# A minibinder on the strands and loops of an SmpA/OmlA protein

The surface this binder covers is a patch of beta strands, edged by loops and a short helix, on an SmpA/OmlA family protein from Pseudomonadota. The 65-residue minibinder lies across it, mainly using its second helix. Every structure and mutational effect here is inferred by computer modelling, not measured.

Target: MRIEPFFAAVLLSACGAAENLQQATTMDMIERQVRMPKEALALTRYSRFYTAAKSGEVIGTYVASAHNDLPVGQRRWVKDIYHLPAIDDGGCFIVNVIFDPKTNRVTQAFCNGVA

Starting binder: MKKLSELLFSGKRKPSQQEYIEFVLLLKKQGFISSKEAAEAMKNYKAFLKLYKKYGPMIEEYLKQ

Predicted structure:
């Protein structure tokens, strides 16, 4: 039975592919409905980072520049909140987005405060 | 109360915006605050500090589980 190693590799790939698809679907839903704050740039002017919080909600953090090797206009799902951009100030240079997967709604989109 | 403050500030930094958002979302999930209170706390650092002083110990306990 020489197919067993191939079958196991296929199963591992399917698990990763399903997770990536779920993440991509979530990011698509957010980006289709998010209303950027009035003083923010258009969505495509941000490098965009996403993760699931422990609450189960999805947090998006958008940066109006390339950040952590992610170009402007690109997006990335990160491991946890500690891998989101950790920028405290900057007003609408940084946009925070909250998505509730139970309702499939973006519930907030707001700029960082200023110091 | 001082124990909670020490945990926050003994990390040698204030919470990042994302840590503070997660804290507020956990308070809402646990039913300690309304959705309206959560929204205000995410936008107003003074409102966040009030919640953190009041509920921080309970949330830190949940985070350790």
């Amino acid at each position: 039975m020489r197919i067993e190693p191939f079958f196991a590799a296929v199963l591992l790939s399917a698990c990763g592919a399903a997770e990536n698809l779920q993440q991509a679907t979530t990011m698509d839903m957010i980006e289709r409905q998010v209303r950027m704050p009035k003083e923010a740039l258009a969505l495509t002017r941000y490098s965009r980072f996403y993760t699931a919080a422990k609450s189960g909600e999805v947090i998006g953090t958008y940066v109006a520049s390339a950040h952590n090797d992610l170009p402007v206009g690109q997006r990335r799902w990160v491991k946890d909140i500690y891998h989101l951009p950790a920028i405290d100030d900057g007003g609408c240079f940084i946009v925070n987005v909250i998505f509730d997967p139970k309702t499939n709604r973006v519930t907030q989109a707001f700029c960082n405060g200023v110091a | 109360m001082k124990k909670l403050s020490e945990l926050l500030f003994s990390g040698k930094r204030k919470p990042s915006q994302q840590e503070y958002i997660e804290f507020v979302l956990l308070l809402k999930k646990q039913g300690f605050i309304s959705s309206k209170e959560a929204a205000e706390a995410m936008k107003n650092y003074k409102a966040f500090l009030k919640l953190y002083k009041k509920y921080g110990p309970m949330i830190e306990e949940y985070l350790k589980q």

Each round mutates the working design, the best binder so far, and is judged against it.

## Helices 2 and 3 across the strands

Round 1 puts phenylalanine in place of Lys28, which forms a salt bridge with target Glu57, and leucine in place of Met42, which grazes target Ile98, Gln108 and Phe110. The predicted hold on the target is looser, so both are dropped. The model cannot place this variant reliably. Phenylalanine cannot pair with an acid, though leucine may share the blame.

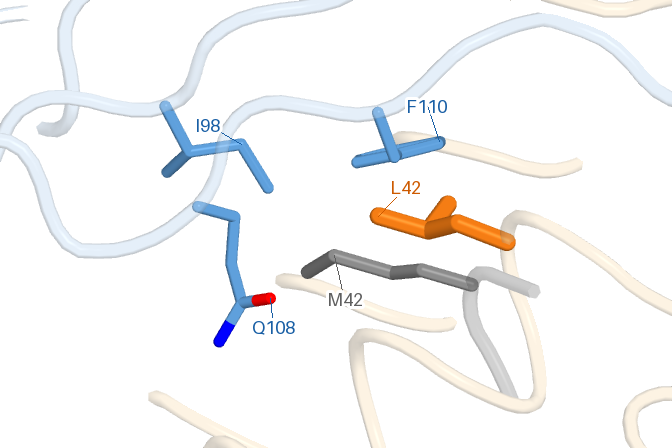
Leucine in place of Met42 near target Ile98, Gln108 and Phe110, with the old side chain gray, the new one orange and target residues blue. Dashes in these pictures mark polar contacts in a single prediction; only those that persist from model to model count as bonds in the text.

Round 2 tries arginine in place of Gln17, aspartate in place of Glu22 and serine in place of Ala39. Gln17 brushes target Asp88, Asn96, Phe110 and Asn112, and Ala39 brushes target Gln108. Glu22 rests against target Lys54 and Ile81, hydrogen-bonding to the lysine's backbone. The variant is predicted to bind tighter and becomes the working design.

Arg17 makes a backbone hydrogen bond with target Asp88 and also bonds to Asn112. Asp22 adds a salt bridge with target Lys54, and Ser39 hydrogen-bonds to target Gln108. Turning glancing contacts into polar bonds probably helps, but no one mutation can claim the gain.

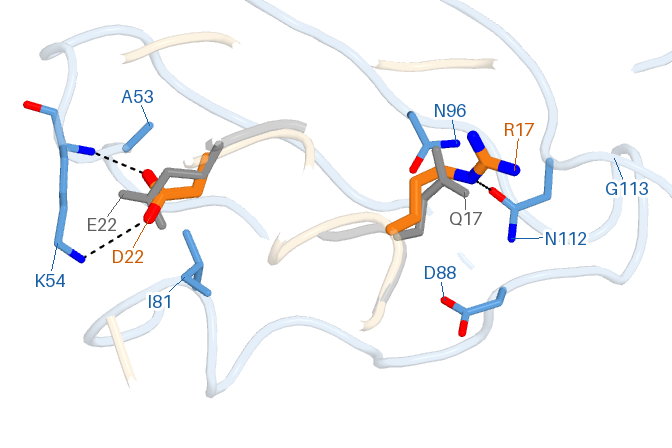
Aspartate in place of Glu22 and arginine in place of Gln17, with target Lys54, Ile81, Asp88 and Asn112.

Round 3 brings tyrosine in place of Met1, phenylalanine in place of Glu19 and isoleucine in place of Leu25. The old residues lie against target Lys54, Tyr82 and the Glu57/Ile59/Ile98 patch, respectively. The model reports severely impaired binding, with no dependable placement. Isoleucine branches close to the backbone and may fit that patch poorly, although either new ring could also interfere.

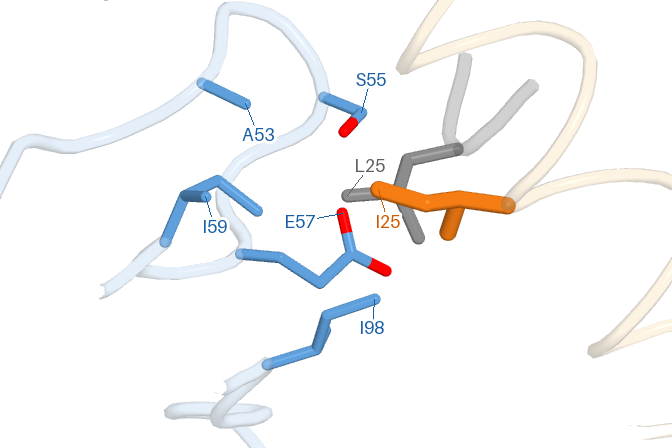
Isoleucine in place of Leu25, with target Glu57, Ile59 and Ile98.

Round 4 pairs threonine in place of Glu19, beside target Tyr82, with leucine in place of Met42, now nestled against target Ile98, Gln108 and Phe110. The prediction is a large regression, again without a trustworthy structure. Both Leu42 variants fare badly, suggesting that methionine's flexible reach matters, though each carries another mutation.

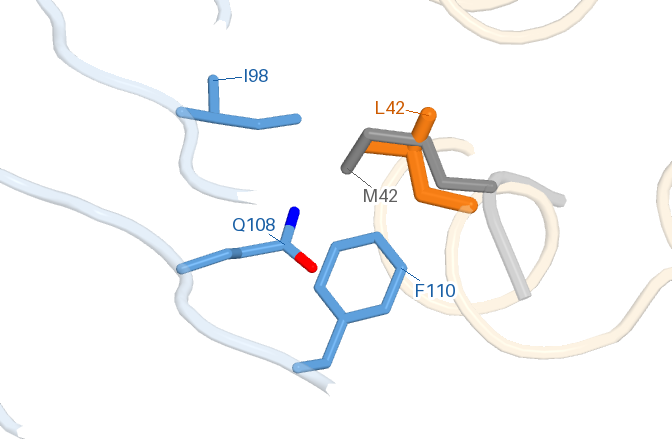
Leucine in place of Met42, with target Ile98, Gln108 and Phe110.

## The polar rim of the interface

Round 5 tests histidine in place of Arg17, which bonds to target Asp88 and Asn112, and arginine in place of Glu19, next to target Tyr82. Predicted binding gets worse. His17 keeps only the Asn112 bond, while Arg19 still meets Tyr82. Between them, binder Gln18 loses its hydrogen bonds to target Thr61 and Asn96, so a disturbed polar network is a plausible cause.

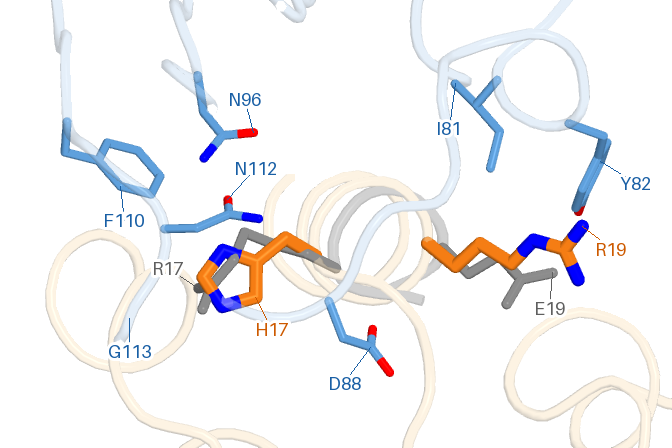
Histidine in place of Arg17 and arginine in place of Glu19, with target Tyr82, Asp88 and Asn112.

Round 6 puts tryptophan in place of Leu26, which skims target Lys54 and Ser55, and arginine in place of Lys43, which bonds to target Gln108 and leans on Phe110. The modelled hold tightens, and both mutations join the working design.

Their contacts hardly change and so explain little, though arginine's flat, charged tip generally suits amides and aromatic rings. Elsewhere, binder Tyr62 and Gln65 reach target Lys54, while Asp22 gains target Ala53 and loses its salt bridge.

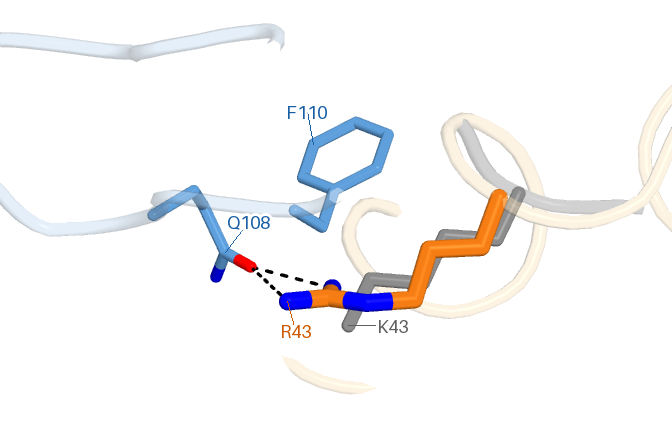
Arginine in place of Lys43, with target Gln108 and Phe110.

Round 7 combines proline in place of Ser34, which has no steady target contact, lysine in place of Arg43, by target Gln108 and Phe110, and phenylalanine in place of Tyr62, against target Lys54. The variant is expected to bind more weakly. Phe62 keeps its contact, but Lys43 misses the Gln108 bond, and binder Gln18 loses its bond to target Asn96. Lysine reached Gln108 earlier, so arginine may simply do so more reliably.

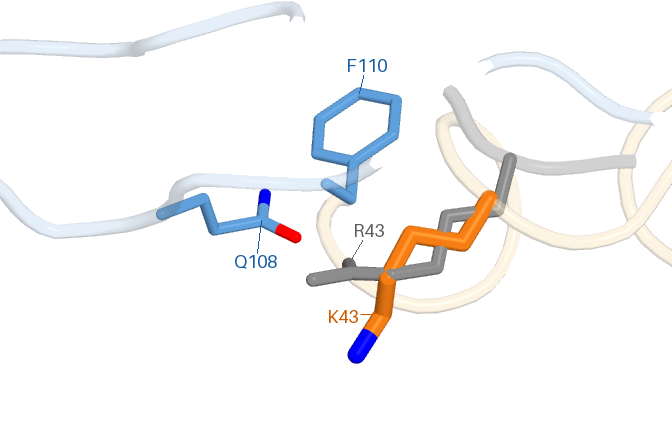
Lysine in place of Arg43, with target Gln108 and Phe110.

## Around target Lys54 and Phe110

Round 8 introduces glutamate in place of Asp22, arginine in place of Trp26 and tyrosine in place of Arg43. Asp22 sits against target Ala53, Lys54 and Ile81, Trp26 just reaches target Lys54 and Ser55, and Arg43 spans target Gln108 and Phe110. Modelled binding is badly impaired. With no settled structure, repulsion between Arg26 and target Lys54 is only one possible cause.

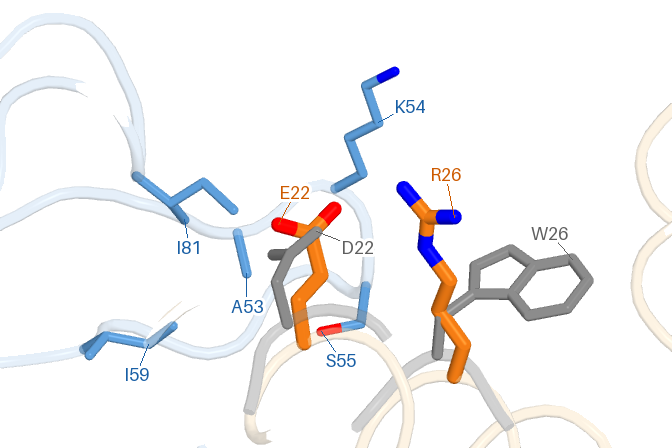
Glutamate in place of Asp22 and arginine in place of Trp26, with target Ala53, Lys54, Ser55 and Ile81.

Round 9 has glutamine in place of Met1, now touching target Tyr82, and glutamate in place of Asp22, at target Ala53, Lys54 and Ile81. Predicted binding slips back from the working design. Gln1 makes no lasting contact, while Glu22 keeps aspartate's partners. Binder Gln18 and Gln65 lose bonds to target Asn96 and Lys54, respectively, so the longer acid may nudge the binder out of position.

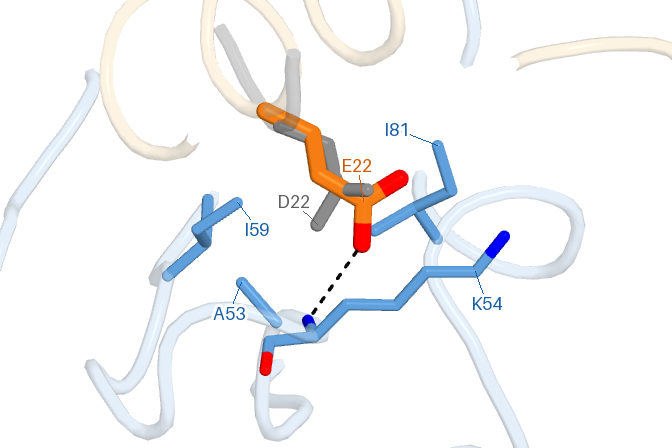
Glutamate in place of Asp22, with target Ala53, Lys54 and Ile81.

Round 10 sets tyrosine in place of Arg43, the partner of target Gln108 and Phe110, and glutamate in place of Tyr62, which lies along target Lys54. Predicted binding gets much worse, and the binder's position is uncertain. A rigid ring may be unable to copy arginine's reach, and losing the ring at 62 could add to the cost.

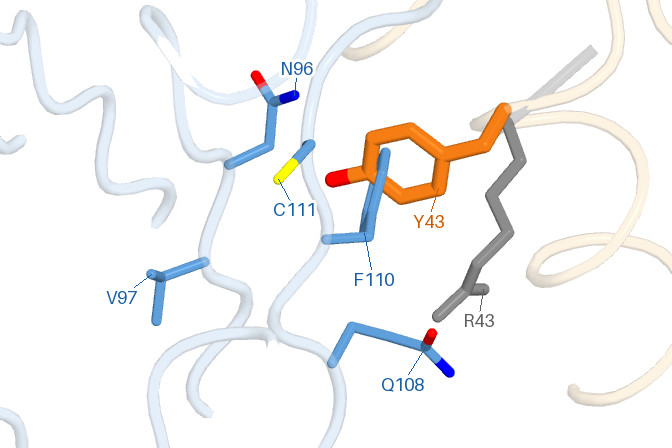
Tyrosine in place of Arg43 near target Gln108 and Phe110, with the variant laid onto the earlier design's pose.

Round 11 uses glutamate in place of Asp22, arginine in place of Lys29 and glycine in place of Ser39. Asp22 and Lys29 bond to the backbones of target Lys54 and Ser55, respectively, with Lys29 also near target Lys102. Ser39 bonds to target Gln108. The computed hold is far looser. Glu22 and Arg29 keep those backbone bonds, but glycine has no hydroxyl to offer Gln108, and binder Gln18 again loses target Asn96. Both losses probably contribute.

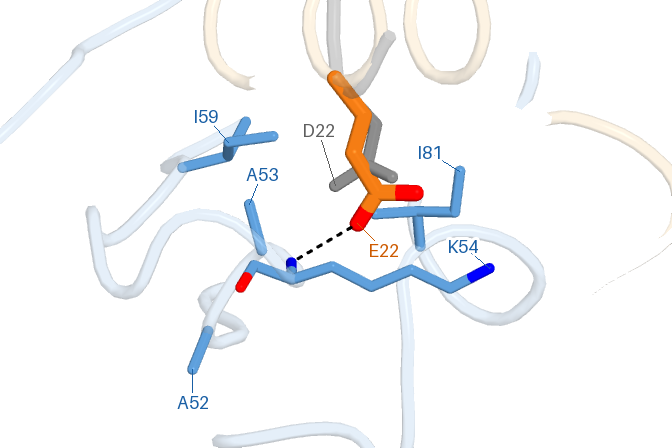
Glutamate in place of Asp22, with target Ala53, Lys54 and Ile81.

Round 12 places arginine in place of Asp22, beside target Lys54, and alanine in place of Arg43, at target Gln108 and Phe110. The variant is predicted to bind far more weakly and finds no convincing position. Arg22 would bring positive charge toward a lysine, and alanine is probably too short to replace arginine's contacts.

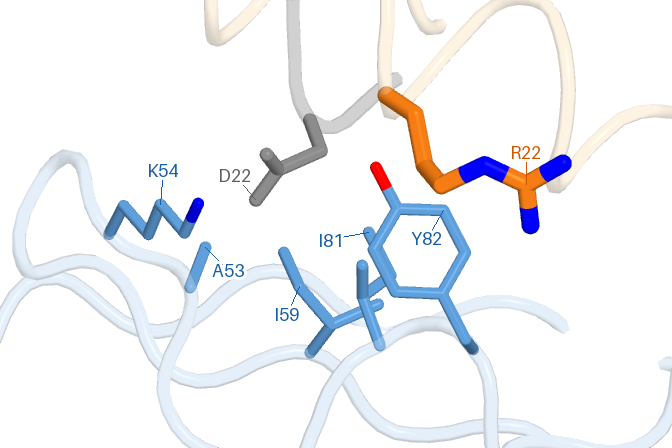
Arginine in place of Asp22, with target Ala53, Lys54 and Ile81.

## The ends of helices 2 and 3

Round 13 tries serine in place of Lys29, which bonds to the backbone of target Ser55 near Lys102, and glutamate in place of Tyr52, which has no steady target contact. The model reports greatly improved binding, and both are carried forward.

Ser29 still touches target Ser55, without the hydrogen bond, and Glu52 stays off the interface. Removing a positive charge near target Lys102 may relieve repulsion, which fits the lack of any gain in the Arg29 variant. Glu52 could also help indirectly.

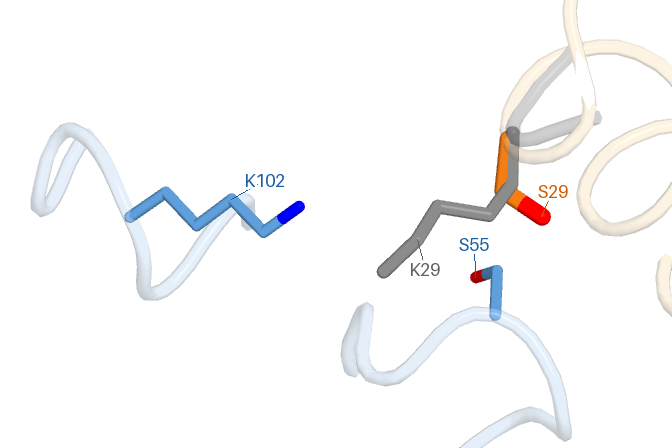
Serine in place of Lys29, with target Ser55 and Lys102.

Round 14 puts phenylalanine in place of both Gln18 and Arg43. Gln18 bonds to target Thr61 and Asn96 beside Leu84, while Arg43 engages target Gln108 and Phe110. The prediction is a steep step backward. Phe18 presses against target Ile59, Thr61, Ile81 and Leu84, and Phe43 against Phe110, but the hydrogen bonds are gone. Nonpolar contact apparently cannot make up for them.

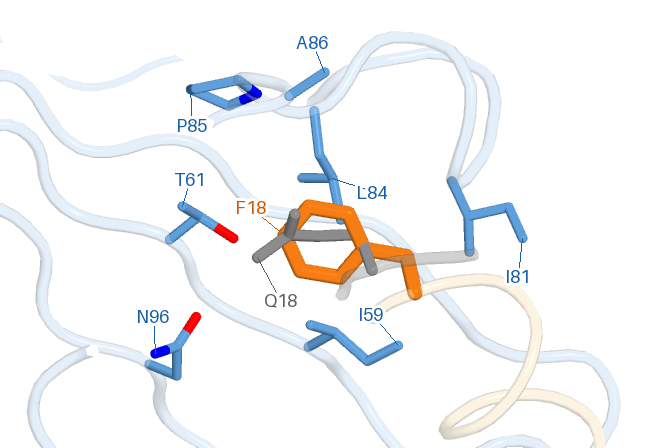
Phenylalanine in place of Gln18, with target Ile59, Thr61, Ile81, Leu84 and Asn96.

Round 15 tests glutamate in place of Gln18 and methionine in place of Arg43, the hydrogen-bond partners of target Thr61/Asn96 and Gln108, respectively. Expected binding gets much worse. Glu18 keeps Thr61 but loses Asn96, perhaps because a carboxylate cannot donate a hydrogen bond as an amide can. Met43 touches target Phe110 without bonding to Gln108.

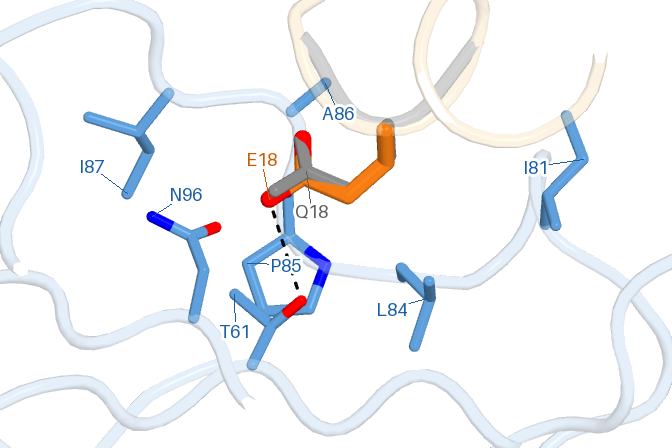
Glutamate in place of Gln18, with target Thr61, Leu84 and Asn96.

Round 16 brings histidine in place of Met1, glutamate in place of Ser35 and valine in place of Ala47, none of which steadily touches the target. The predicted hold loosens, so the working design stands. Glu35 just grazes target Thr107 and Gln108, and binder Gln65 leaves target Lys54. These small shifts do not clearly explain the loss.

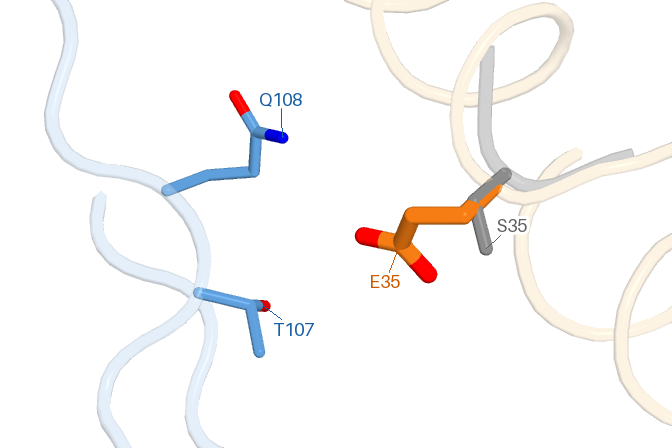
Glutamate in place of Ser35, with target Thr107 and Gln108.

## What this surface asks of a binder

The best design comes from round 13, carrying Arg17, Asp22, Trp26, Ser29, Ser39, Arg43 and Glu52. Its interface is confidently modelled, and it is predicted to bind far better than the start.

Final binder: MKKLSELLFSGKRKPSRQEYIDFVLWLKSQGFISSKEASEAMRNYKAFLKLEKKYGPMIEEYLKQ

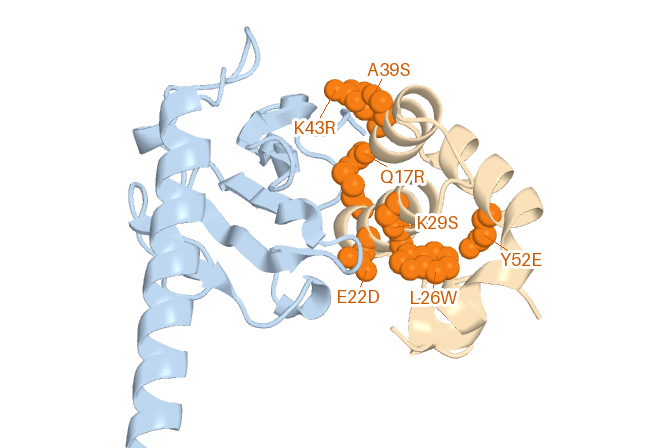
The final complex, with the target pale blue, the binder pale orange and side chains that differ from the start as orange spheres.

Mutations always came in groups, so single-position preferences are inferences. On binder helix 2, the predictions favor arginine at 17 for target Asp88 and Asn112, an amide at 18 for Thr61 and Asn96, and a short acid at 22 by Lys54. They also support keeping Glu19 against target Tyr82, Leu25 over Ile59 and Ile98, and Lys28 paired with Glu57, with a small neutral residue at 29.

On helix 3, they favor a hydroxyl at 39 for target Gln108, flexible methionine at 42 over Ile98, and arginine at 43 spanning Gln108 and Phe110. Binder Tyr62 adds contact with target Lys54. The predictions argue against positive charge near target Lys54 or Lys102, leucine at 42, and trading the hydrogen bonds at 18 and 43 for nonpolar bulk.